The target is a phage tail assembly protein from Roseovarius sp. HI0049.

Target sequence: MTKLKLEVPISHGGRTIRAVRIRRIPNRYIPKLCRAAEGDAFGFAEVAVALMTRLPEEVVGEFDAADFKRLALMLDRAIPKKLTTR

Starting binder, a nanobody, numbered sequentially along its chain: QVQLQESGGGLVQAGGSLRLSCAASGSTDEVLIGGWYRQAPGKQRELVAVIIRDDEFQADSVKGRFTISRDNAKNTVYLQMDSLRPEDTAVYYCNALTDRDFLKKYWGQGTQVTVSS

Co-folded model of the target and the binder:
């Protein structure tokens, strides 16, 4: 279980989030990932990061741009292999 | 500011091939996530394929026929379309998230693909 410390902590719902855990996305979320991908690349990335970190999408939307970039770079390791052909 | 430009569309007979290109001009940033979408007249835009760094994901309707790839040296995302069918006829759009400007959504102008029977 990998833990990533945010460069810019965020506040949501009166709580401060300073680090997130990185988890693989279970196969049961493939339909949700497919629906998110139907919108655009950014919306797909937000849903995927939310699933990878087990955080609400609204919380992911609050991340500093640099922190979101670091999380997005980890997506190719978290996305279910059944979703990709490589 | 990133601008996306699609190219490579055209008229082709069923069973033929086309290669679409999406160039992210105005930036040298790496494309982290790229996507190809299509819209036929009177229908909503639908996903065709997405690439996340080096991993691709394809819609079921095009699986095995279309391949998405990227060339970071050129900031370009490609869609190789093989075994084309009349139902693939649509305007094709690309969308991208780069490492510098990933908080913004970018759409290209679209390129028409017409597949005759």
């Amino acid at each position: 279980m990998t833990k990533l410390k945010l460069e810019v902590p965020i506040s949501h719902g009166g709580r401060t989030i300073r680090a997130v855990r990185i988890r693989r996305i279970p196969n049961r979320y493939i339909p949700k990932l497919c629906r998110a991908a139907e919108g655009d690349a950014f919306g797909f990335a937000e849903v995927a990061v939310a699933l990878m970190t087990r955080l609400p999408e609204e919380v992911v939307g609050e991340f500093d741009a640099a922190d979101f970039k670091r999380l997005a770079l980890m997506l190719d390791r978290a996305i279910p292999k059944k979703l990709t052909t490589r | 500011q990133v601008q996306l430009q699609e190219s490579g569309g055209g008229l082709v007979q069923a069973g033929g091939s086309l290669r679409l290109s999406c160039a992210a001009s105005g930036s040298t940033d790496e494309v982290l996530i790229g996507g190809w979408y299509r819209q036929a007249p009177g229908k909503q835009r639908e996903l065709v394929a997405v690439i996340i760094r080096d991993d691709e994901f394809q819609a079921d309707s095009v699986k095995g026929r279309f391949t998405i790839s990227r060339d970071n040296a050129k900031n370009t995302v490609y869609l190789q379309m093989d075994s084309l069918r009349p139902e693939d006829t649509a305007v094709y759009y690309c969308n991208a998230l780069t490492d510098r400007d990933f908080l913004k959504k970018y759409w290209g102008q679209g390129t028409q693909v017409t597949v005759s029977s």

Every structure and binding outcome described here is a computational prediction, not a measurement.

Do F57Y and N95S together leave the binder's affinity intact?

Prediction: No, affinity drops. In the starting design, CDR2's Phe57 rests against target Cys34, Ala37 and Leu83, while CDR3's Asn95 touches target Asp40 and hydrogen-bonds to the backbone of Ala41. The new design cannot be placed reliably on the target, so its contacts offer no explanation.

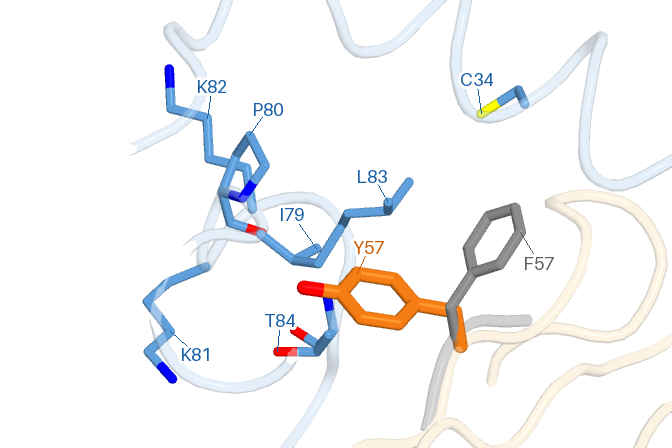
F57Y, overlaid on the earlier pose near target Cys34 and Leu83, with the old side chain gray, the new one orange and target residues blue. The close-ups each come from a single predicted structure, whose polar contacts are dashed; some don't hold up in repeat predictions, and the text doesn't count them.

What are D55G and D99E likely to do to binding?

Prediction: Likely very little. Glycine removes a CDR2 negative charge near target Asp76 but gives up packing on Thr84. In CDR3, Glu99 trades a salt bridge to target Lys69 for a hydrogen bond from its own backbone. Gains and losses may cancel.

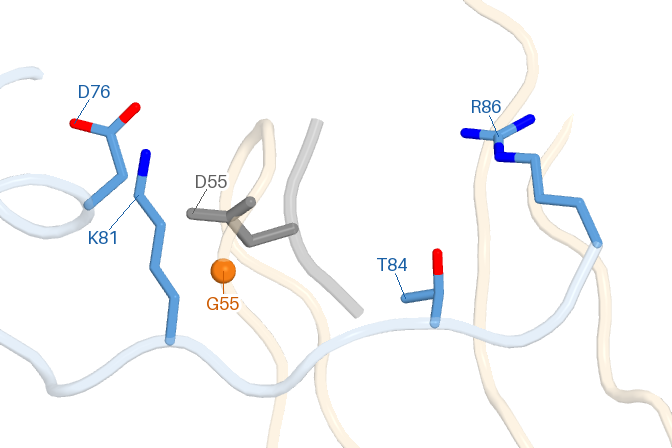
D55G near target Asp76, Lys81 and Thr84.

Is there cause for concern about D54T with K105S?

Prediction: No, binding should improve. CDR3's Ser105 hydrogen-bonds to target Asp40, replacing lysine's salt bridge there and its packing on Phe42. Position 54 in CDR2 makes no lasting contact before or after, but binder Arg53 gains a bond to the target's Leu73 backbone, and binder Asp55 no longer crowds Asp76. Less repulsion may help, though neither substitution is isolated. This design becomes the running best.

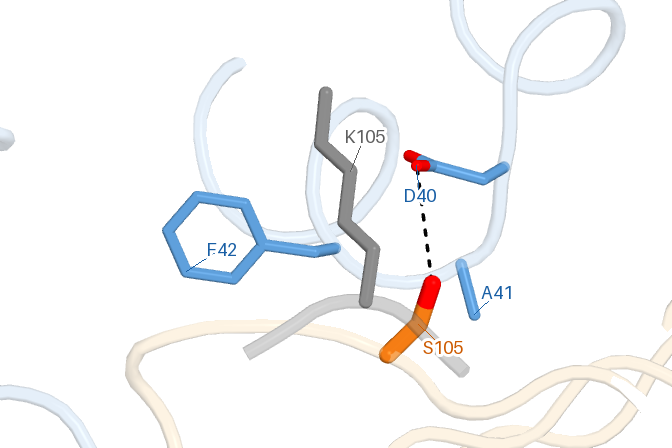
K105S near target Asp40, Ala41 and Phe42.

Are I52L and D55T harmful or helpful to the complex?

Prediction: Helpful. Leu52 keeps isoleucine's contact with target Phe44 and adds Leu75. Where Asp55 only grazed the target, Thr55 hydrogen-bonds to Asp76 through backbone and side chain and lies against Ile79 and Lys81. Binder Thr54 and the Arg53 backbone also bond to Asp76, although Arg53 loses its salt bridge. Surrounding this carboxylate with neutral donors plausibly suits it. Both substitutions join the running best.

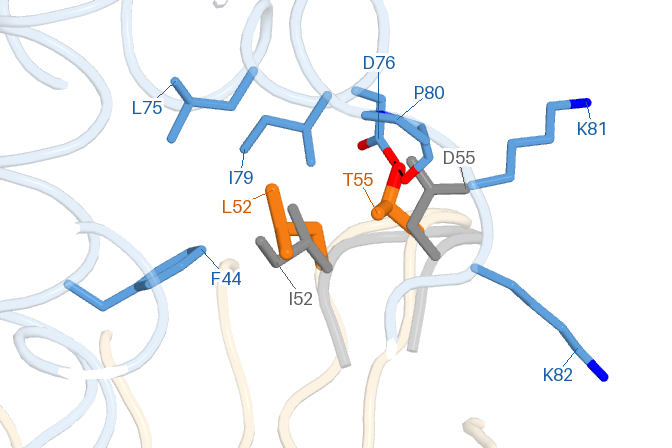
D55T and I52L near target Phe44, Leu75, Asp76 and Ile79.

Would a design with T54K and L103V outcompete the running best?

Prediction: Plausibly not; they look evenly matched. Lys54 loses threonine's side-chain bond to target Asp76 but keeps the backbone one. CDR3 position 103 only brushes target Phe42 as either leucine or valine, so little seems at stake there.

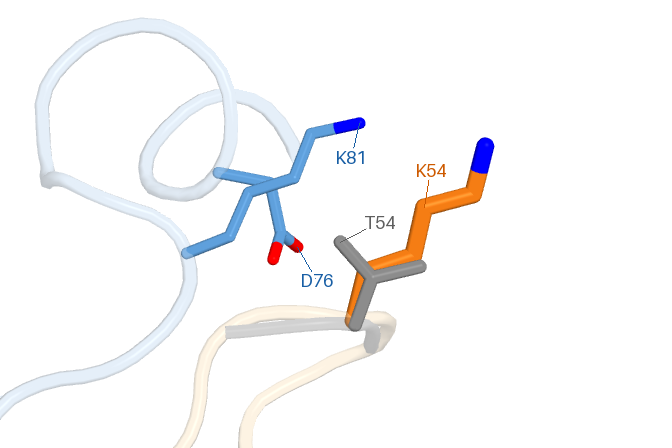
T54K near target Asp76 and Lys81.

Do N95F and L97V leave binding unchanged?

Prediction: No, binding falls sharply. Phenylalanine cannot supply Asn95's side-chain hydrogen bond to the target's Ala41 backbone, and valine shortens CDR3's Leu97, which leans on target Phe42. Either could matter, but no dependable pose emerges to tell them apart.

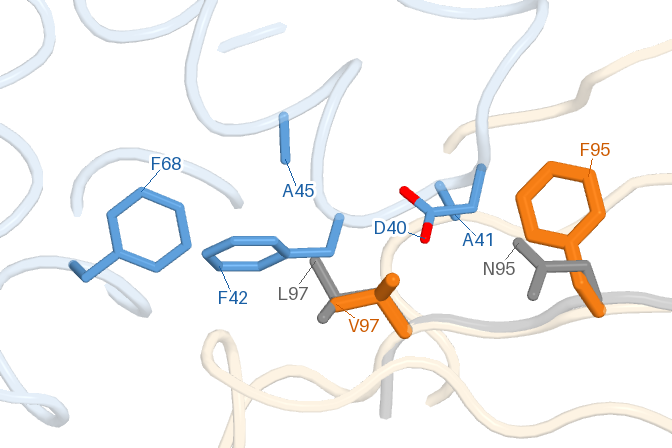
L97V and N95F, overlaid on the earlier pose near target Asp40, Ala41 and Phe42.

Do L103V and S105E preserve the binder's affinity?

Prediction: No, affinity drops. Glu105 packs on target Asp40 and Phe42, but sets a negative charge beside Asp40, where serine made a hydrogen bond. Val103 again skims Phe42 and was tolerated earlier, so repulsion is the likelier cause.

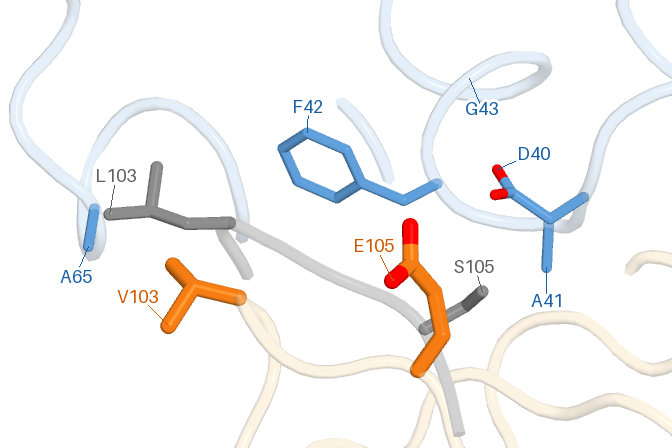
S105E and L103V near target Asp40 and Phe42.

How are T55S and N95Q likely to affect binding?

Prediction: They likely diminish it. Ser55 keeps the bonds to target Asp76 and swaps packing on Ile79 for a bond to its backbone. Gln95 retains asparagine's contacts, but binder Ser105 loses its bond to target Asp40 and framework Tyr37 leaves target Gly39. The longer amide may nudge its neighbours, though serine's missing methyl could also count.

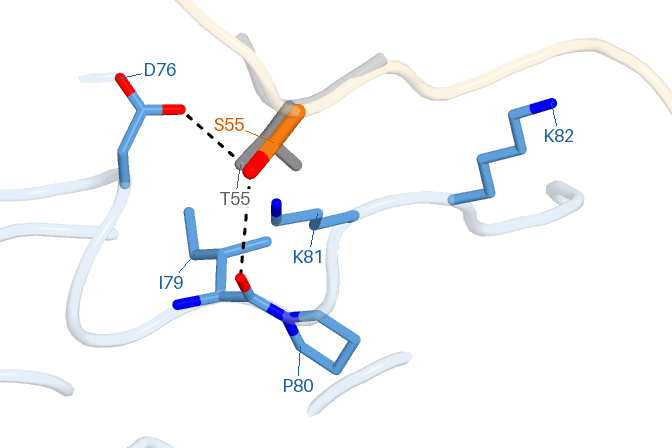
T55S near target Asp76, Ile79 and Lys81.

Is there cause for concern about T54S with T55Y?

Prediction: Yes, binding is expected to worsen. Ser54 preserves threonine's bonds to target Asp76. Tyr55 packs on target Asp76, Ile79 and Lys81 and bonds to the Pro80 backbone, but no longer hydrogen-bonds to Asp76. A small hydroxyl residue probably serves that carboxylate better.

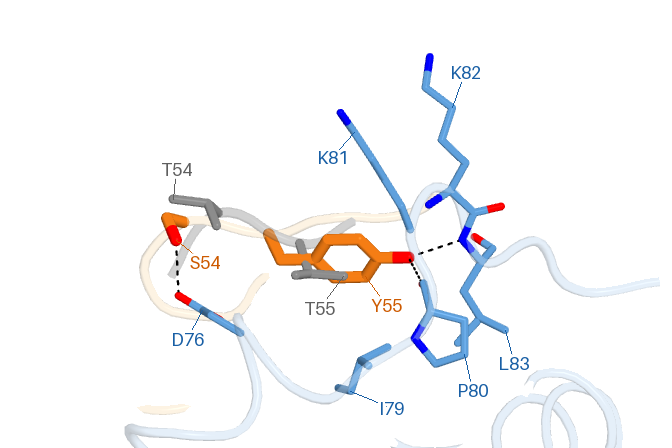
T55Y and T54S near target Asp76, Ile79, Pro80 and Lys81.

Is I33M harmful or helpful to the complex?

Prediction: Harmful. CDR1's Ile33 covers target Ala41, Phe44 and Ala45, whereas methionine misses Ala41. Both are hydrophobic, so isoleucine's compact, branched shape seems the better fit to this helical surface.

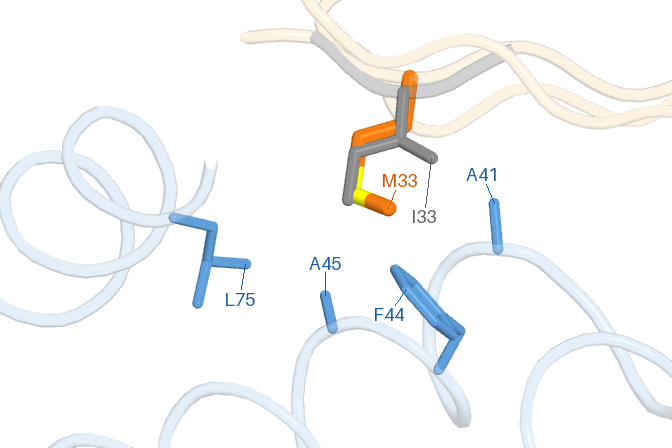
I33M near target Ala41, Phe44 and Ala45.

Would T54K alone outcompete the running best?

Prediction: Plausibly not; the two are about level. Again the backbone bond to target Asp76 survives while the side-chain bond goes. Threonine's hydroxyl appears dispensable here, and lysine forms no salt bridge in its place.

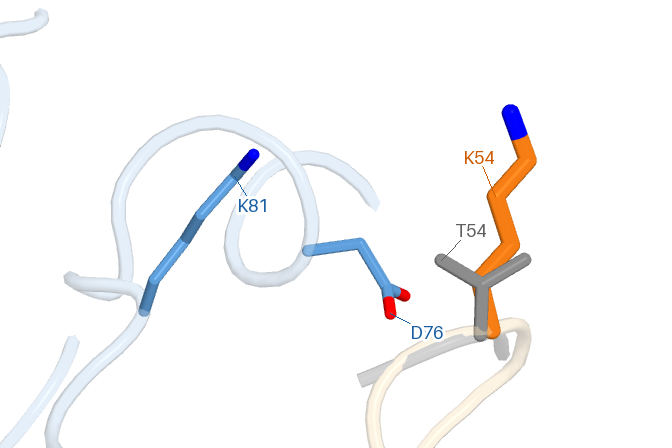
T54K near target Asp76 and Lys81.

Do I33K and L97Y leave binding unchanged?

Prediction: No, binding goes down steeply. With no trustworthy pose, the reason is uncertain. Lysine would bring a charge to the nonpolar patch of target Ala41, Phe44 and Ala45 that Ile33 covers, and tyrosine may be too bulky for Leu97's place by target Phe42.

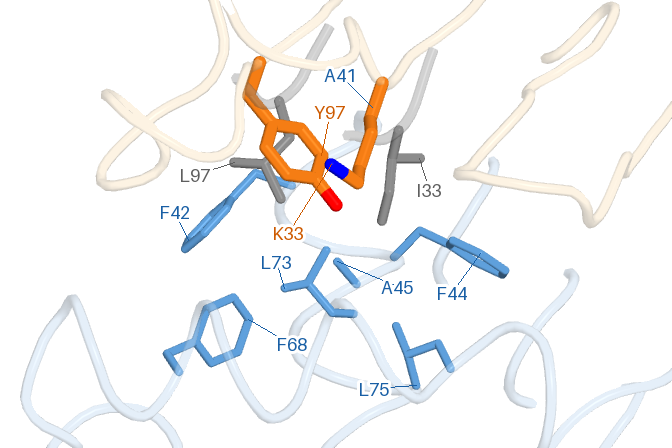
I33K and L97Y near target Ala41, Phe42, Phe44 and Ala45.

Does F57L leave the binder's affinity intact?

Prediction: No, affinity actually increases, and by a lot. In the running best, Phe57 touches target Ala37, Phe44 and Leu83. Leucine keeps Leu83 and exchanges the others for Cys34 and Thr85, while binder Leu52 gains contact with target Asp76 and framework Asp60 with target Thr84. The smaller side chain may let CDR2 settle against the target's strand. F57L is carried forward.

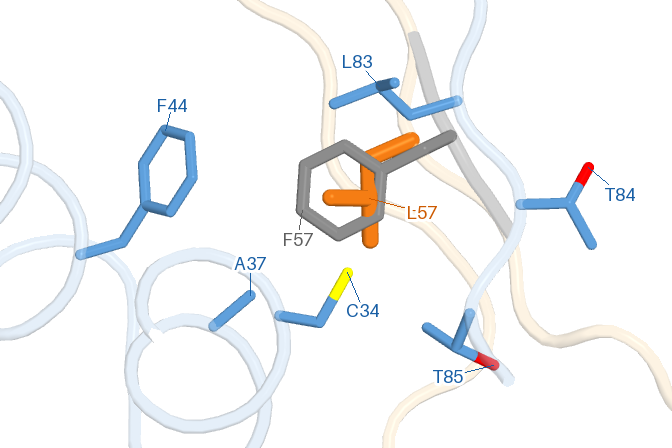
F57L near target Cys34, Leu83 and Thr85.

What are R53K and L97M likely to do to binding?

Prediction: Likely nothing much. Position 53 bonds to target Asp76 through its backbone, which lysine does equally well. Met97 keeps target Phe42 and trades Ala41 for Ala45 and Phe68, apparently an even exchange of hydrophobic contacts.

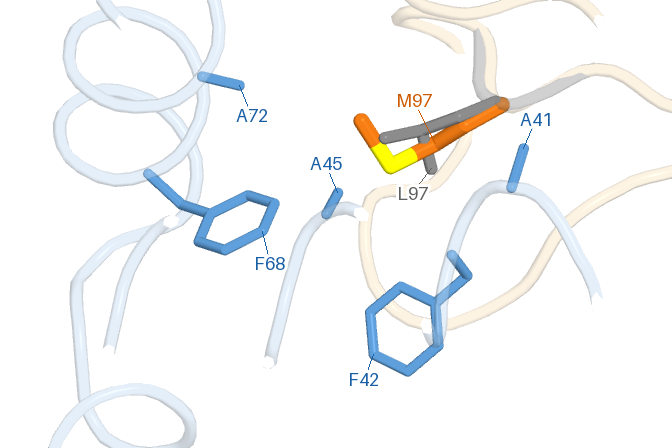
L97M near target Ala41, Phe42, Ala45 and Phe68.

Is there cause for concern about L97Q with K104Y?

Prediction: Yes, binding is expected to weaken. Gln97 keeps target Phe42 but loses Ala41, and brings a polar amide to a greasy site. CDR3 position 104 hardly reaches Phe42 as lysine or tyrosine, making glutamine the likelier cause.

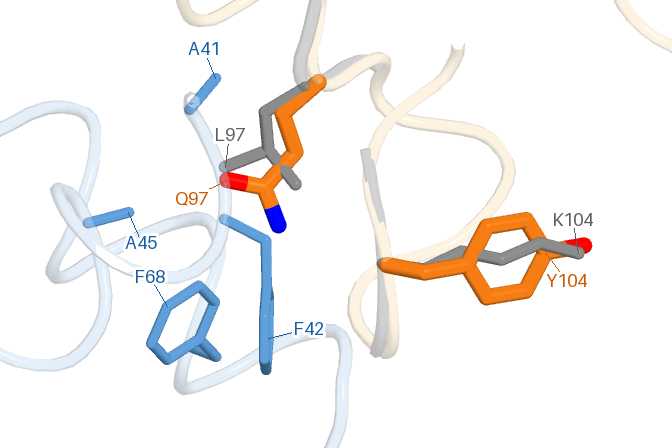
L97Q and K104Y near target Ala41 and Phe42.

Are E56G and N95M harmful or helpful to the complex?

Prediction: Very harmful. CDR2's Glu56 pairs backbone to backbone with target Lys81 and Leu83; glycine loses that pairing, perhaps through its flexibility. Met95 touches target Ala41 but gives up the hydrogen bond to it and the contact with Asp40. Both losses may contribute.

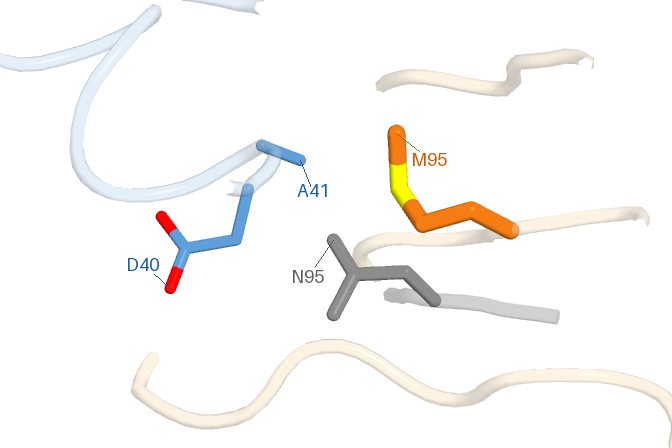
N95M near target Asp40 and Ala41.

Would a design with L57Y and Q58G outcompete the running best?

Prediction: No, it would plausibly lose by a wide margin. Tyr57 keeps target Cys34 and Leu83 but loses Thr85, and Gly58 drops glutamine's backbone pairing with target Leu83 and Thr85. The ring, the glycine or both may loosen CDR2 from the strand.

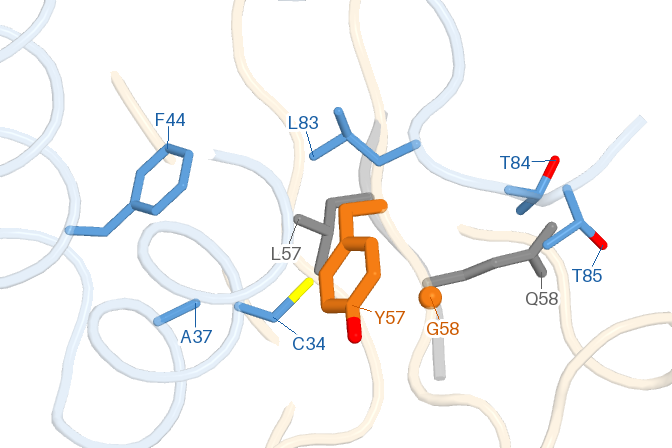
L57Y and Q58G near target Cys34, Leu83 and Thr85.

Does N95H leave binding unchanged?

Prediction: No, binding goes down. Histidine still touches target Asp40 and bonds to the Ala41 backbone, yet binder Tyr37 loses target Gly39, and binder Val50 and Leu52 lose target Phe44. Size seems to matter here as well as hydrogen bonding.

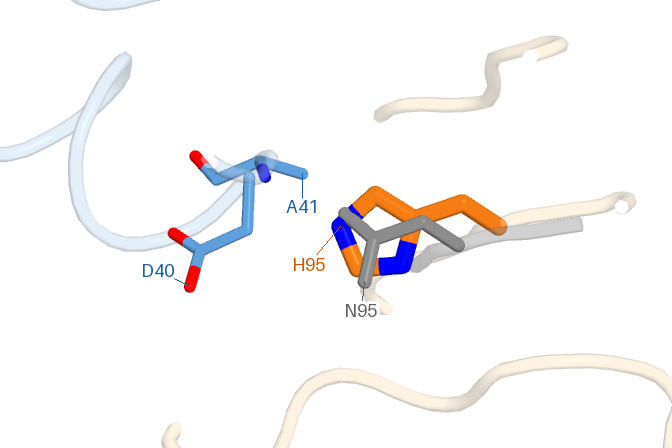
N95H near target Asp40 and Ala41.

Do L57F and L103Q preserve the binder's affinity?

Prediction: No, affinity drops. Phe57 adds target Leu33, Phe44 and Ile79 but loses Thr85, and binder Val50 comes away from Phe44. Gln103, like leucine, only grazes target Phe42. Given the earlier result for F57L, the ring is the probable cause, despite its wider reach.

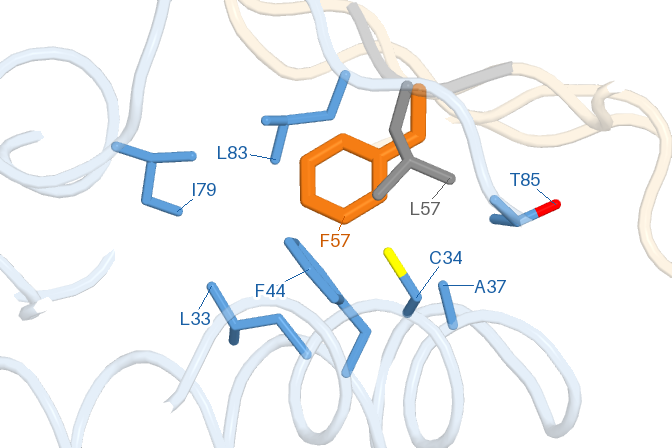
L57F near target Leu33, Cys34, Phe44, Ile79 and Leu83.

The best design overall carries I52L, D54T, D55T, F57L and K105S. It is predicted to bind far better than the starting design, with a confidently modelled interface.

Final sequence: QVQLQESGGGLVQAGGSLRLSCAASGSTDEVLIGGWYRQAPGKQRELVAVILRTTELQADSVKGRFTISRDNAKNTVYLQMDSLRPEDTAVYYCNALTDRDFLKSYWGQGTQVTVSS

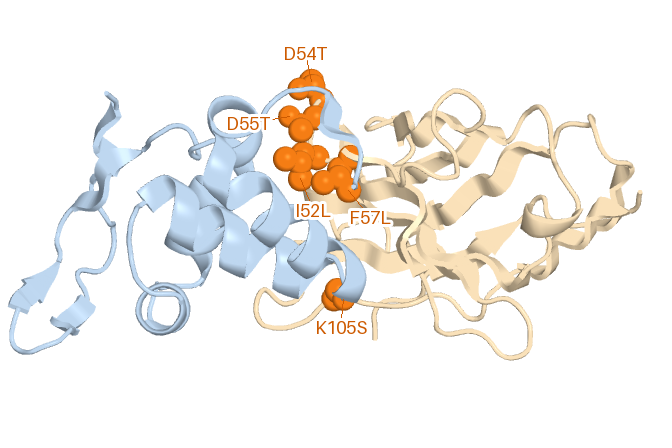
The final complex, with the target pale blue, the binder pale orange and side chains that differ from the start as orange spheres.

Against this target, the predictions favor a CDR2 that lies along the strand from target Lys81 to Thr85, with binder Glu56 and Gln58 pairing through their backbones and leucine between them at 57. They favor threonine at binder position 55 to hydrogen-bond with target Asp76; positions 53 and 54 bond to it through their backbones and accept lysine.

The target's nonpolar surface around Ala41, Phe42, Phe44, Ala45 and Leu75 suits aliphatic binder residues: isoleucine at 33, leucine at 52, and leucine or methionine at 97. Near target Asp40, the predictions favor small polar side chains, with serine at binder position 105 and asparagine at 95, where every replacement appears in a weaker design. The best design also keeps binder Tyr37 and Leu47 against target Ala37 and Glu38, and binder Asp99 and Phe102 against target Lys69.

The predictions argue against acidic side chains facing target Asp40 or Asp76 and, in the binder, against aromatic rings at 55 or 57, glycine at 56 or 58, and polar residues at 33 or 97, although much of that evidence comes from paired substitutions.